Interviewer: A glutamate sits amid the acidic residues of a helix on our target, a DUF3240 domain-containing protein from Betaproteobacteria. The binder is an antibody Fv.

Target: MPDDSPAPGLVLLTLVVPVDLEEALSDLLLRAPDLAGFTVVAAEGHGTSVALVEPAERVRGYARRVYVQTVAQRARADALLAAIRAALPHANLYFWMTPVLAGGRLA

Starting Fv: VH: QVQLQESGPGLVKPSETLSLTCTVSGFSVSRANWHWVRQAPGKGLEWLGVINSAGYTNYNTPFTSRLTISVDTSKNQFSLKLSSVTAADTAVYYCARLHRRPLLHWGQGTLVTVSS VL: EIVLTQSPDFQSVTPKEKVTITCRASQSVSFFLHWYQQKPDQSPKLLIKHISELQSGIPSRFSGSGSGTDFTLTINSLEAEDAATYYCQQKLKSPRTFGQGTKLEIK

What surrounds that glutamate?

Designer: It is target E23, initially met by VH N33, VH H35, VH H99 and VL R96. Numbering is sequential along each chain, and residues without VH or VL belong to the target. Every structure here is predicted, and each binding verdict is computed from the modelled interface rather than measured.

Interviewer: Each step is compared with the incumbent, the best design so far. What do VH H99->F and VL L92->W do?

Designer: Computed binding goes down sharply. VH H99 in CDR-H3 originally rests against E23, and VL L92 in CDR-L3 against L88. The variant cannot be placed reliably, so there are no new contacts to explain the loss.

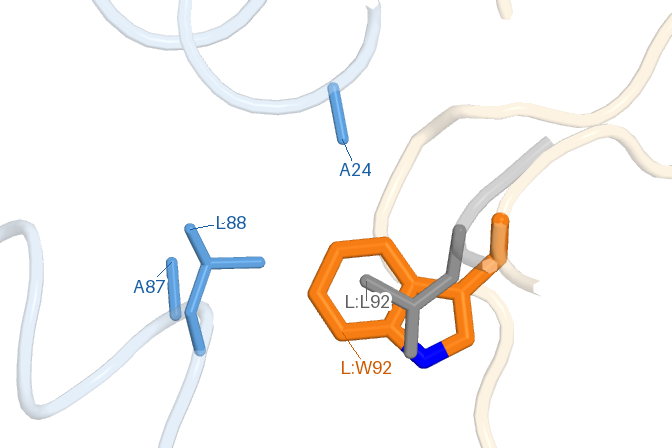
VL L92->W beside target A24, A87 and L88, with the old side chain gray, the new orange and target residues blue. In every panel, a dashed line is a polar contact in that particular model; the text counts only contacts that most of the models share.

Interviewer: And VH R100->V with VL H50->Q?

Designer: This pair is predicted to bind better and becomes the incumbent. VH position 100 trades contact with L30 for packing and a backbone hydrogen bond to D27. In CDR-L2, the histidine lies against D27 and R31, whereas glutamine bonds to the D27 backbone. VH R101 gains contact with L30 and R31, while VL E53 loses its salt bridge to R31. The new hydrogen bonds may help, but neither mutation is isolated.

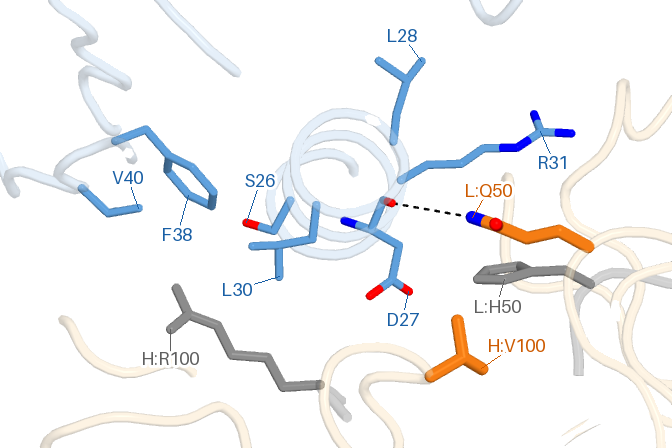
VL H50->Q and VH R100->V near target D27, L30 and R31.

Interviewer: What about VL R96->Y?

Designer: The predicted effect is positive, and the tyrosine is kept. It only grazes D20 and E23, giving up the arginine's hydrogen bond to the D20 backbone. The benefit may be indirect: VH N33 regains a bond to E23, and VH H99 now bonds to D27 and touches L30.

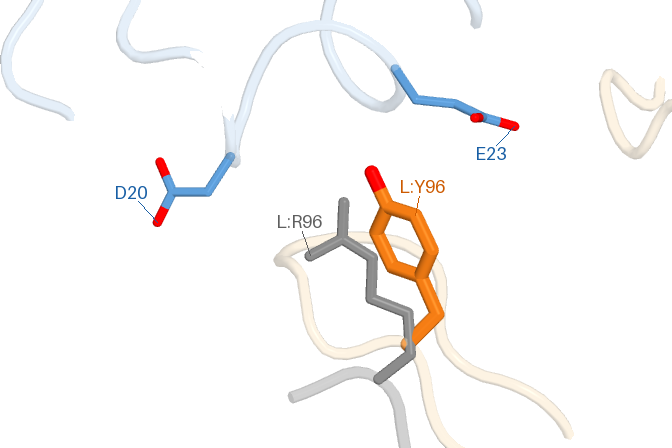
VL R96->Y beside target D20 and E23.

Interviewer: How do VH Y56->S and VH L98->H fare?

Designer: They are predicted to bind far worse. The CDR-H2 tyrosine covers V19, A42 and R64 and bonds to the A43 backbone; serine hardly reaches the target. The new histidine bonds to E23 and D27, but neighbouring VH H99 loses both, along with L30. Either disturbance could be responsible.

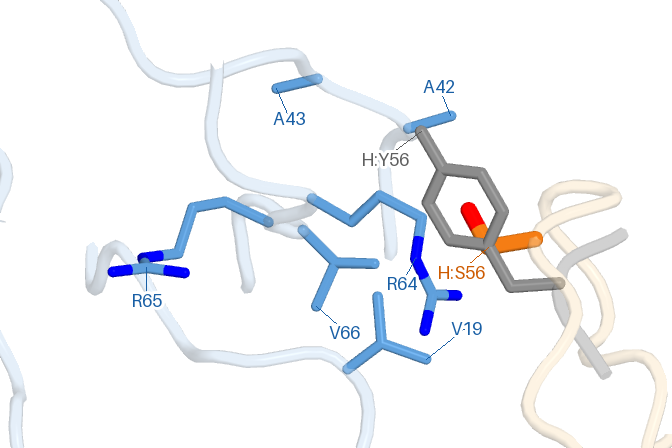
VH Y56->S near target V19, A42, A43 and R64.

Interviewer: What happens with VH N33->D and VH H35->P in CDR-H1?

Designer: The predicted effect is strongly negative, and no dependable pose emerges. Both original residues hydrogen-bond to E23, and the asparagine also to E22. Aspartate plausibly repels those glutamates, while proline cannot donate a hydrogen bond and may distort the backbone.

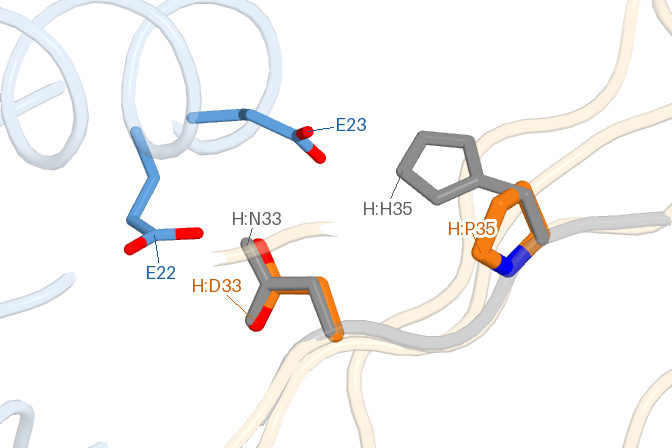
VH N33->D and VH H35->P laid onto the incumbent's pose, beside target E22 and E23.

Interviewer: Take VH Y56->G with VH R101->I.

Designer: Computed binding goes far down. Glycine keeps none of the tyrosine's contacts. Isoleucine preserves the arginine's packing on L30 and R31 while removing a positive charge near R31, so I suspect the missing ring, though the pair cannot prove it.

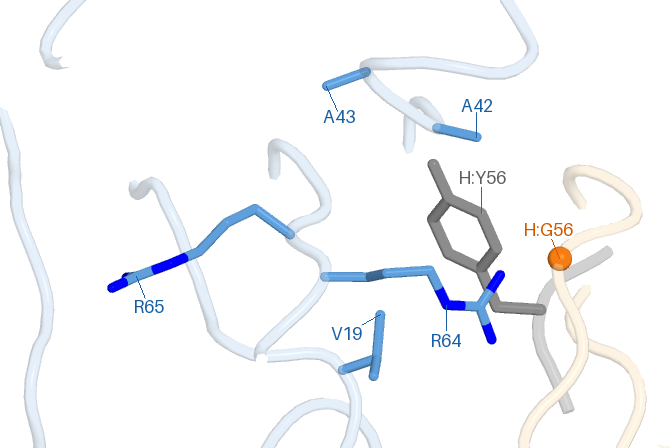
VH Y56->G near target V19, A42, A43 and R64.

Interviewer: And VH V100->K alone?

Designer: It is predicted to bind much worse. Valine just brushes D27, while lysine reaches L30. Meanwhile VH R101 leaves R31, and the salt bridge from VL K91 to D27 disappears. A long, positive side chain seems to unsettle its surroundings here, consistent with the earlier gain when arginine is among the residues replaced.

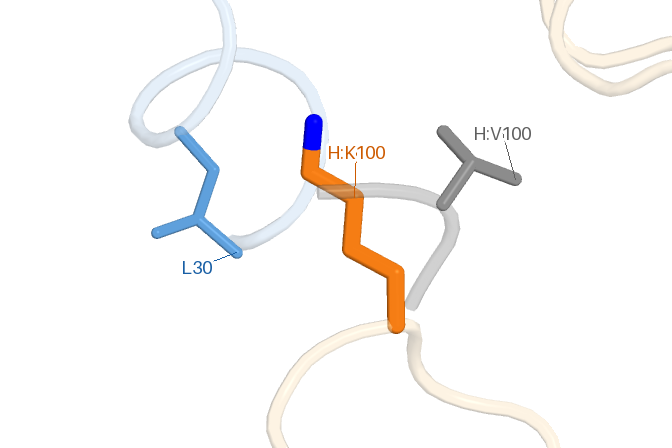
VH V100->K beside target L30.

Interviewer: What follows from VH N33->S and VL F31->S?

Designer: Computed binding goes down. The VH serine keeps the bond to E23 but loses E22, which VH N52 picks up. In CDR-L1, the phenylalanine spans L28, R31 and A87, and its replacement makes no lasting contact. Losing that hydrophobic cover is a plausible cost, although both mutations may contribute.

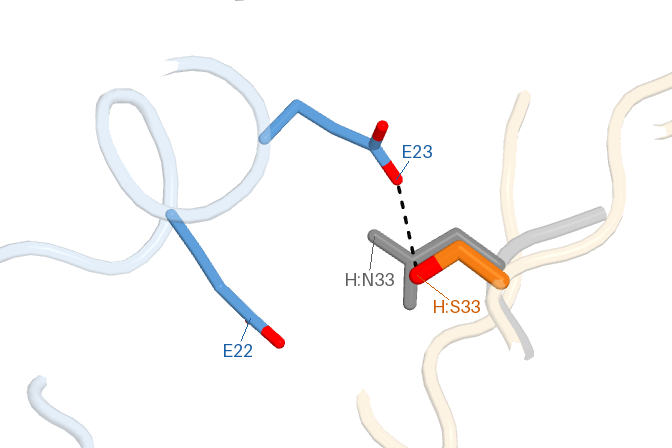
VH N33->S beside target E22 and E23.

Interviewer: How does VH Y56->N compare?

Designer: Its predicted effect is negative. Asparagine still touches V19 and R64, but misses A42 and the A43 backbone bond. This single mutation shows that the tyrosine itself matters, probably because its broad ring can bridge the helix and the strands.

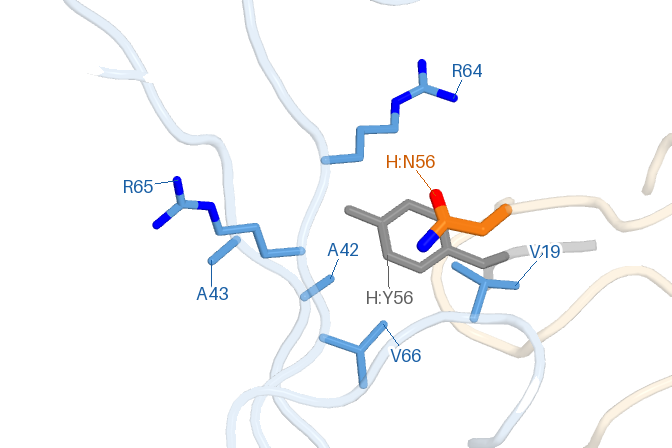
VH Y56->N near target V19, A42, A43 and R64.

Interviewer: And VH N33->I together with VH Y56->P?

Designer: That variant is predicted to bind far worse. Isoleucine lies against E22 and E23 without the asparagine's hydrogen bonds, a poor chemical match for carboxylates. Proline retains only V19 of the tyrosine's partners. Both could hurt.

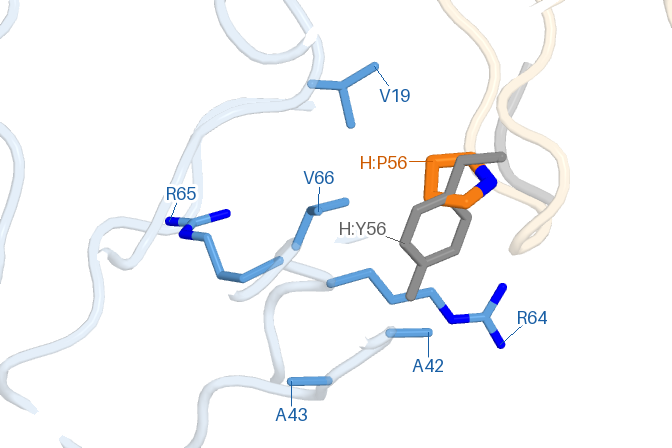
VH Y56->P near target V19, A42, A43 and R64.

Interviewer: What do VH A54->I and VL S94->N bring?

Designer: Computed binding is about level, so the incumbent stays. Isoleucine adds V66 to the alanine's contact with A42, but VH Y56 loses A42. Asparagine remains against D20 without the serine's backbone-to-backbone hydrogen bond. Gains and losses may cancel.

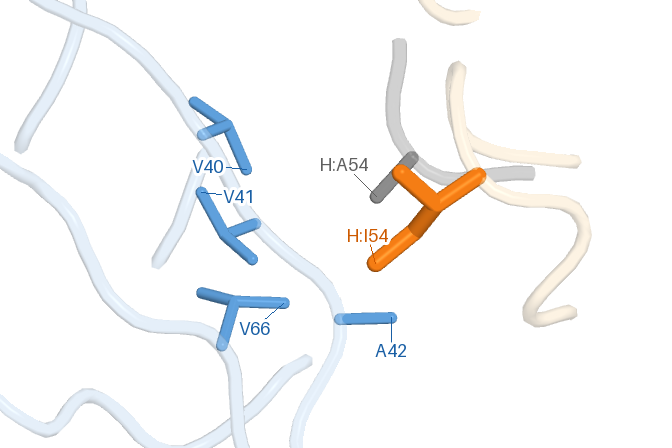
VH A54->I near target A42 and V66.

Interviewer: What about VL K93->H in CDR-L3?

Designer: The predicted effect is neutral, and it is not kept. Lysine leans on D20 and L21, whereas histidine merely skims L21, and VL S94 loses its backbone bond to D20. These contacts appear to contribute little.

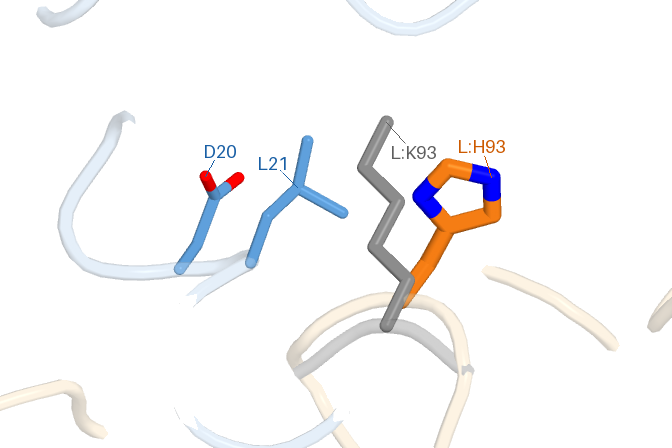
VL K93->H beside target D20 and L21.

Interviewer: Suppose VL Q50->H restores the starting residue.

Designer: It is predicted to bind about equally well, and glutamine stays. In the incumbent, glutamine touches R31; histidine adds packing and a hydrogen bond to D27, and VL E53 pairs with R31 again. However, VH H99 and VL K91 lose their bonds to D27. The tie hints that VH R100->V matters more in the earlier pair, though the background has changed.

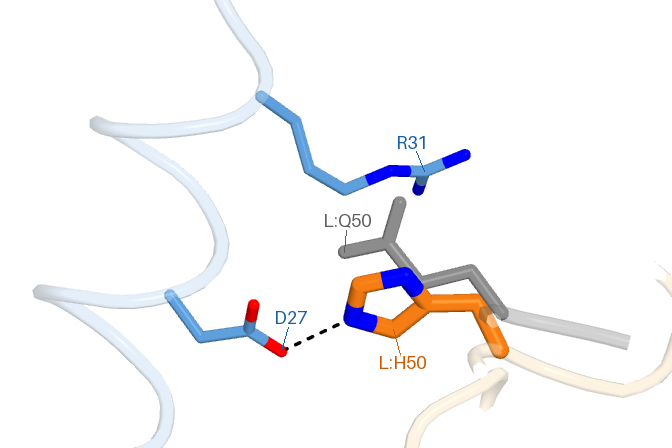
VL Q50->H beside target D27 and R31.

Interviewer: And VH Y56->D with VL K93->L?

Designer: Computed binding goes down steeply. Aspartate keeps only V19, with no salt bridge to R64 despite the opposite charge. Leucine loses the lysine's contacts with D20 and L21. Since that VL position tolerates histidine, the tyrosine's removal is the likelier cause.

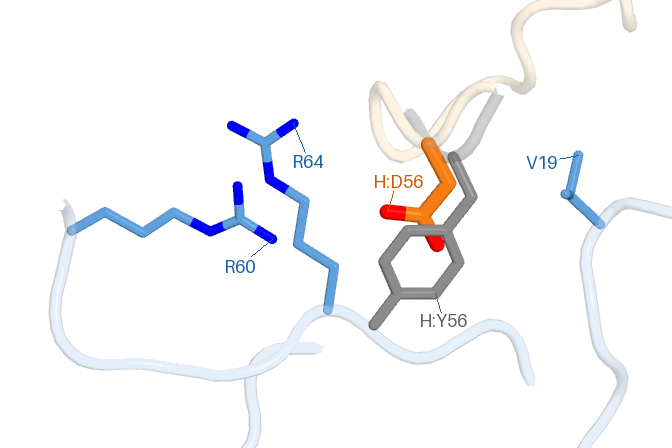
VH Y56->D near target V19, R60 and R64, with the incumbent laid onto the new pose.

Interviewer: What does VH R31->L do?

Designer: Predicted binding is essentially unchanged, and the incumbent stands. Neither side chain at this CDR-H1 position engages the target consistently, which probably explains the indifference.

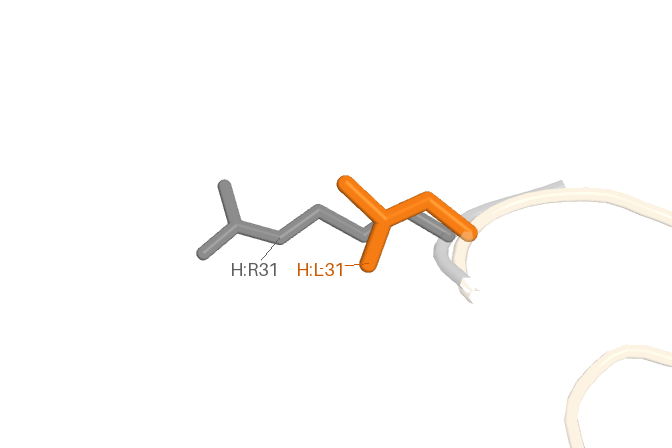
VH R31->L, with no target residue close enough to be drawn.

Interviewer: How about VH R101->G with VL Q50->M?

Designer: Computed binding goes up, and both are kept. Glycine gives up the arginine's packing on L30 and R31, but removes a positive charge beside R31, and VH L103 now touches L30. Methionine lies along D27 as well as R31, and the VL E53 salt bridge to R31 returns, although VL F31 loses L28 and R31. Charge relief and the methionine's packing may both help; this step cannot separate them.

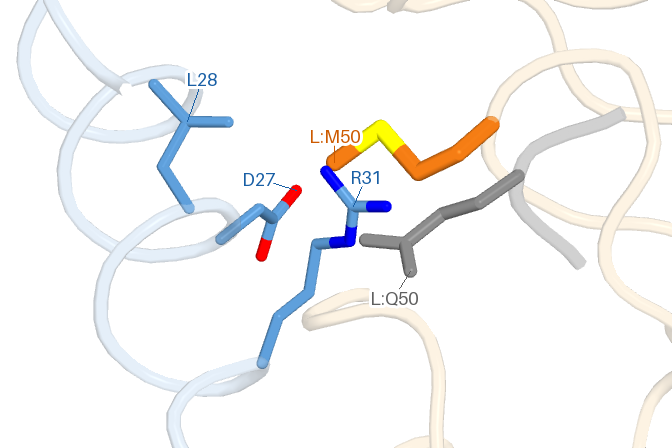
VL Q50->M near target D27, L28 and R31.

Interviewer: Which design is best overall?

Designer: The one carrying VH R100->V, VH R101->G, VL H50->M and VL R96->Y. It is predicted to bind far better than the start, with moderate confidence in the modelled interface.

Its sequence: VH: QVQLQESGPGLVKPSETLSLTCTVSGFSVSRANWHWVRQAPGKGLEWLGVINSAGYTNYNTPFTSRLTISVDTSKNQFSLKLSSVTAADTAVYYCARLHVGPLLHWGQGTLVTVSS VL: EIVLTQSPDFQSVTPKEKVTITCRASQSVSFFLHWYQQKPDQSPKLLIKMISELQSGIPSRFSGSGSGTDFTLTINSLEAEDAATYYCQQKLKSPYTFGQGTKLEIK

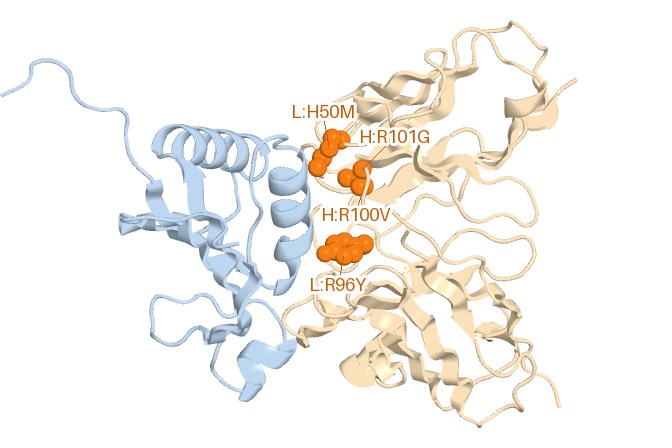
The whole final complex, target pale blue and binder pale orange, with side chains that differ from the start as orange spheres.

Interviewer: So what does this target want from a binder?

Designer: The predictions favor tyrosine at VH position 56, spread over V19, A42, R64 and V66 and bonded to the A43 backbone. Every variant lacking it fares worse, although only asparagine is tested alone.

Along the acidic helix, they favor hydrogen-bond donors: VH N33 for E22 and E23, VH H35 for E23, and VH H99 for D27, with VL K91 forming salt bridges to E23 and D27. The aromatic VL F31 and VL F32 together cover the hydrophobic patch of A24, L28, A87 and L88. These preferences rest on contacts and paired mutations, so they are less certain.

Around D27, L30 and R31, the favored arrangement is valine at VH position 100, glycine at VH position 101 paired with methionine at VL position 50, and VL E53 as the counter-charge for R31. Tyrosine is preferred to arginine at VL position 96.

Avoid shrinking the contacting aromatics, putting acidic or greasy residues in place of the donors facing E22 and E23, or introducing proline at contact positions. Do not assume that an acidic helix welcomes positive charge everywhere, either: lysine at VH position 100 is predicted to bind far worse than valine.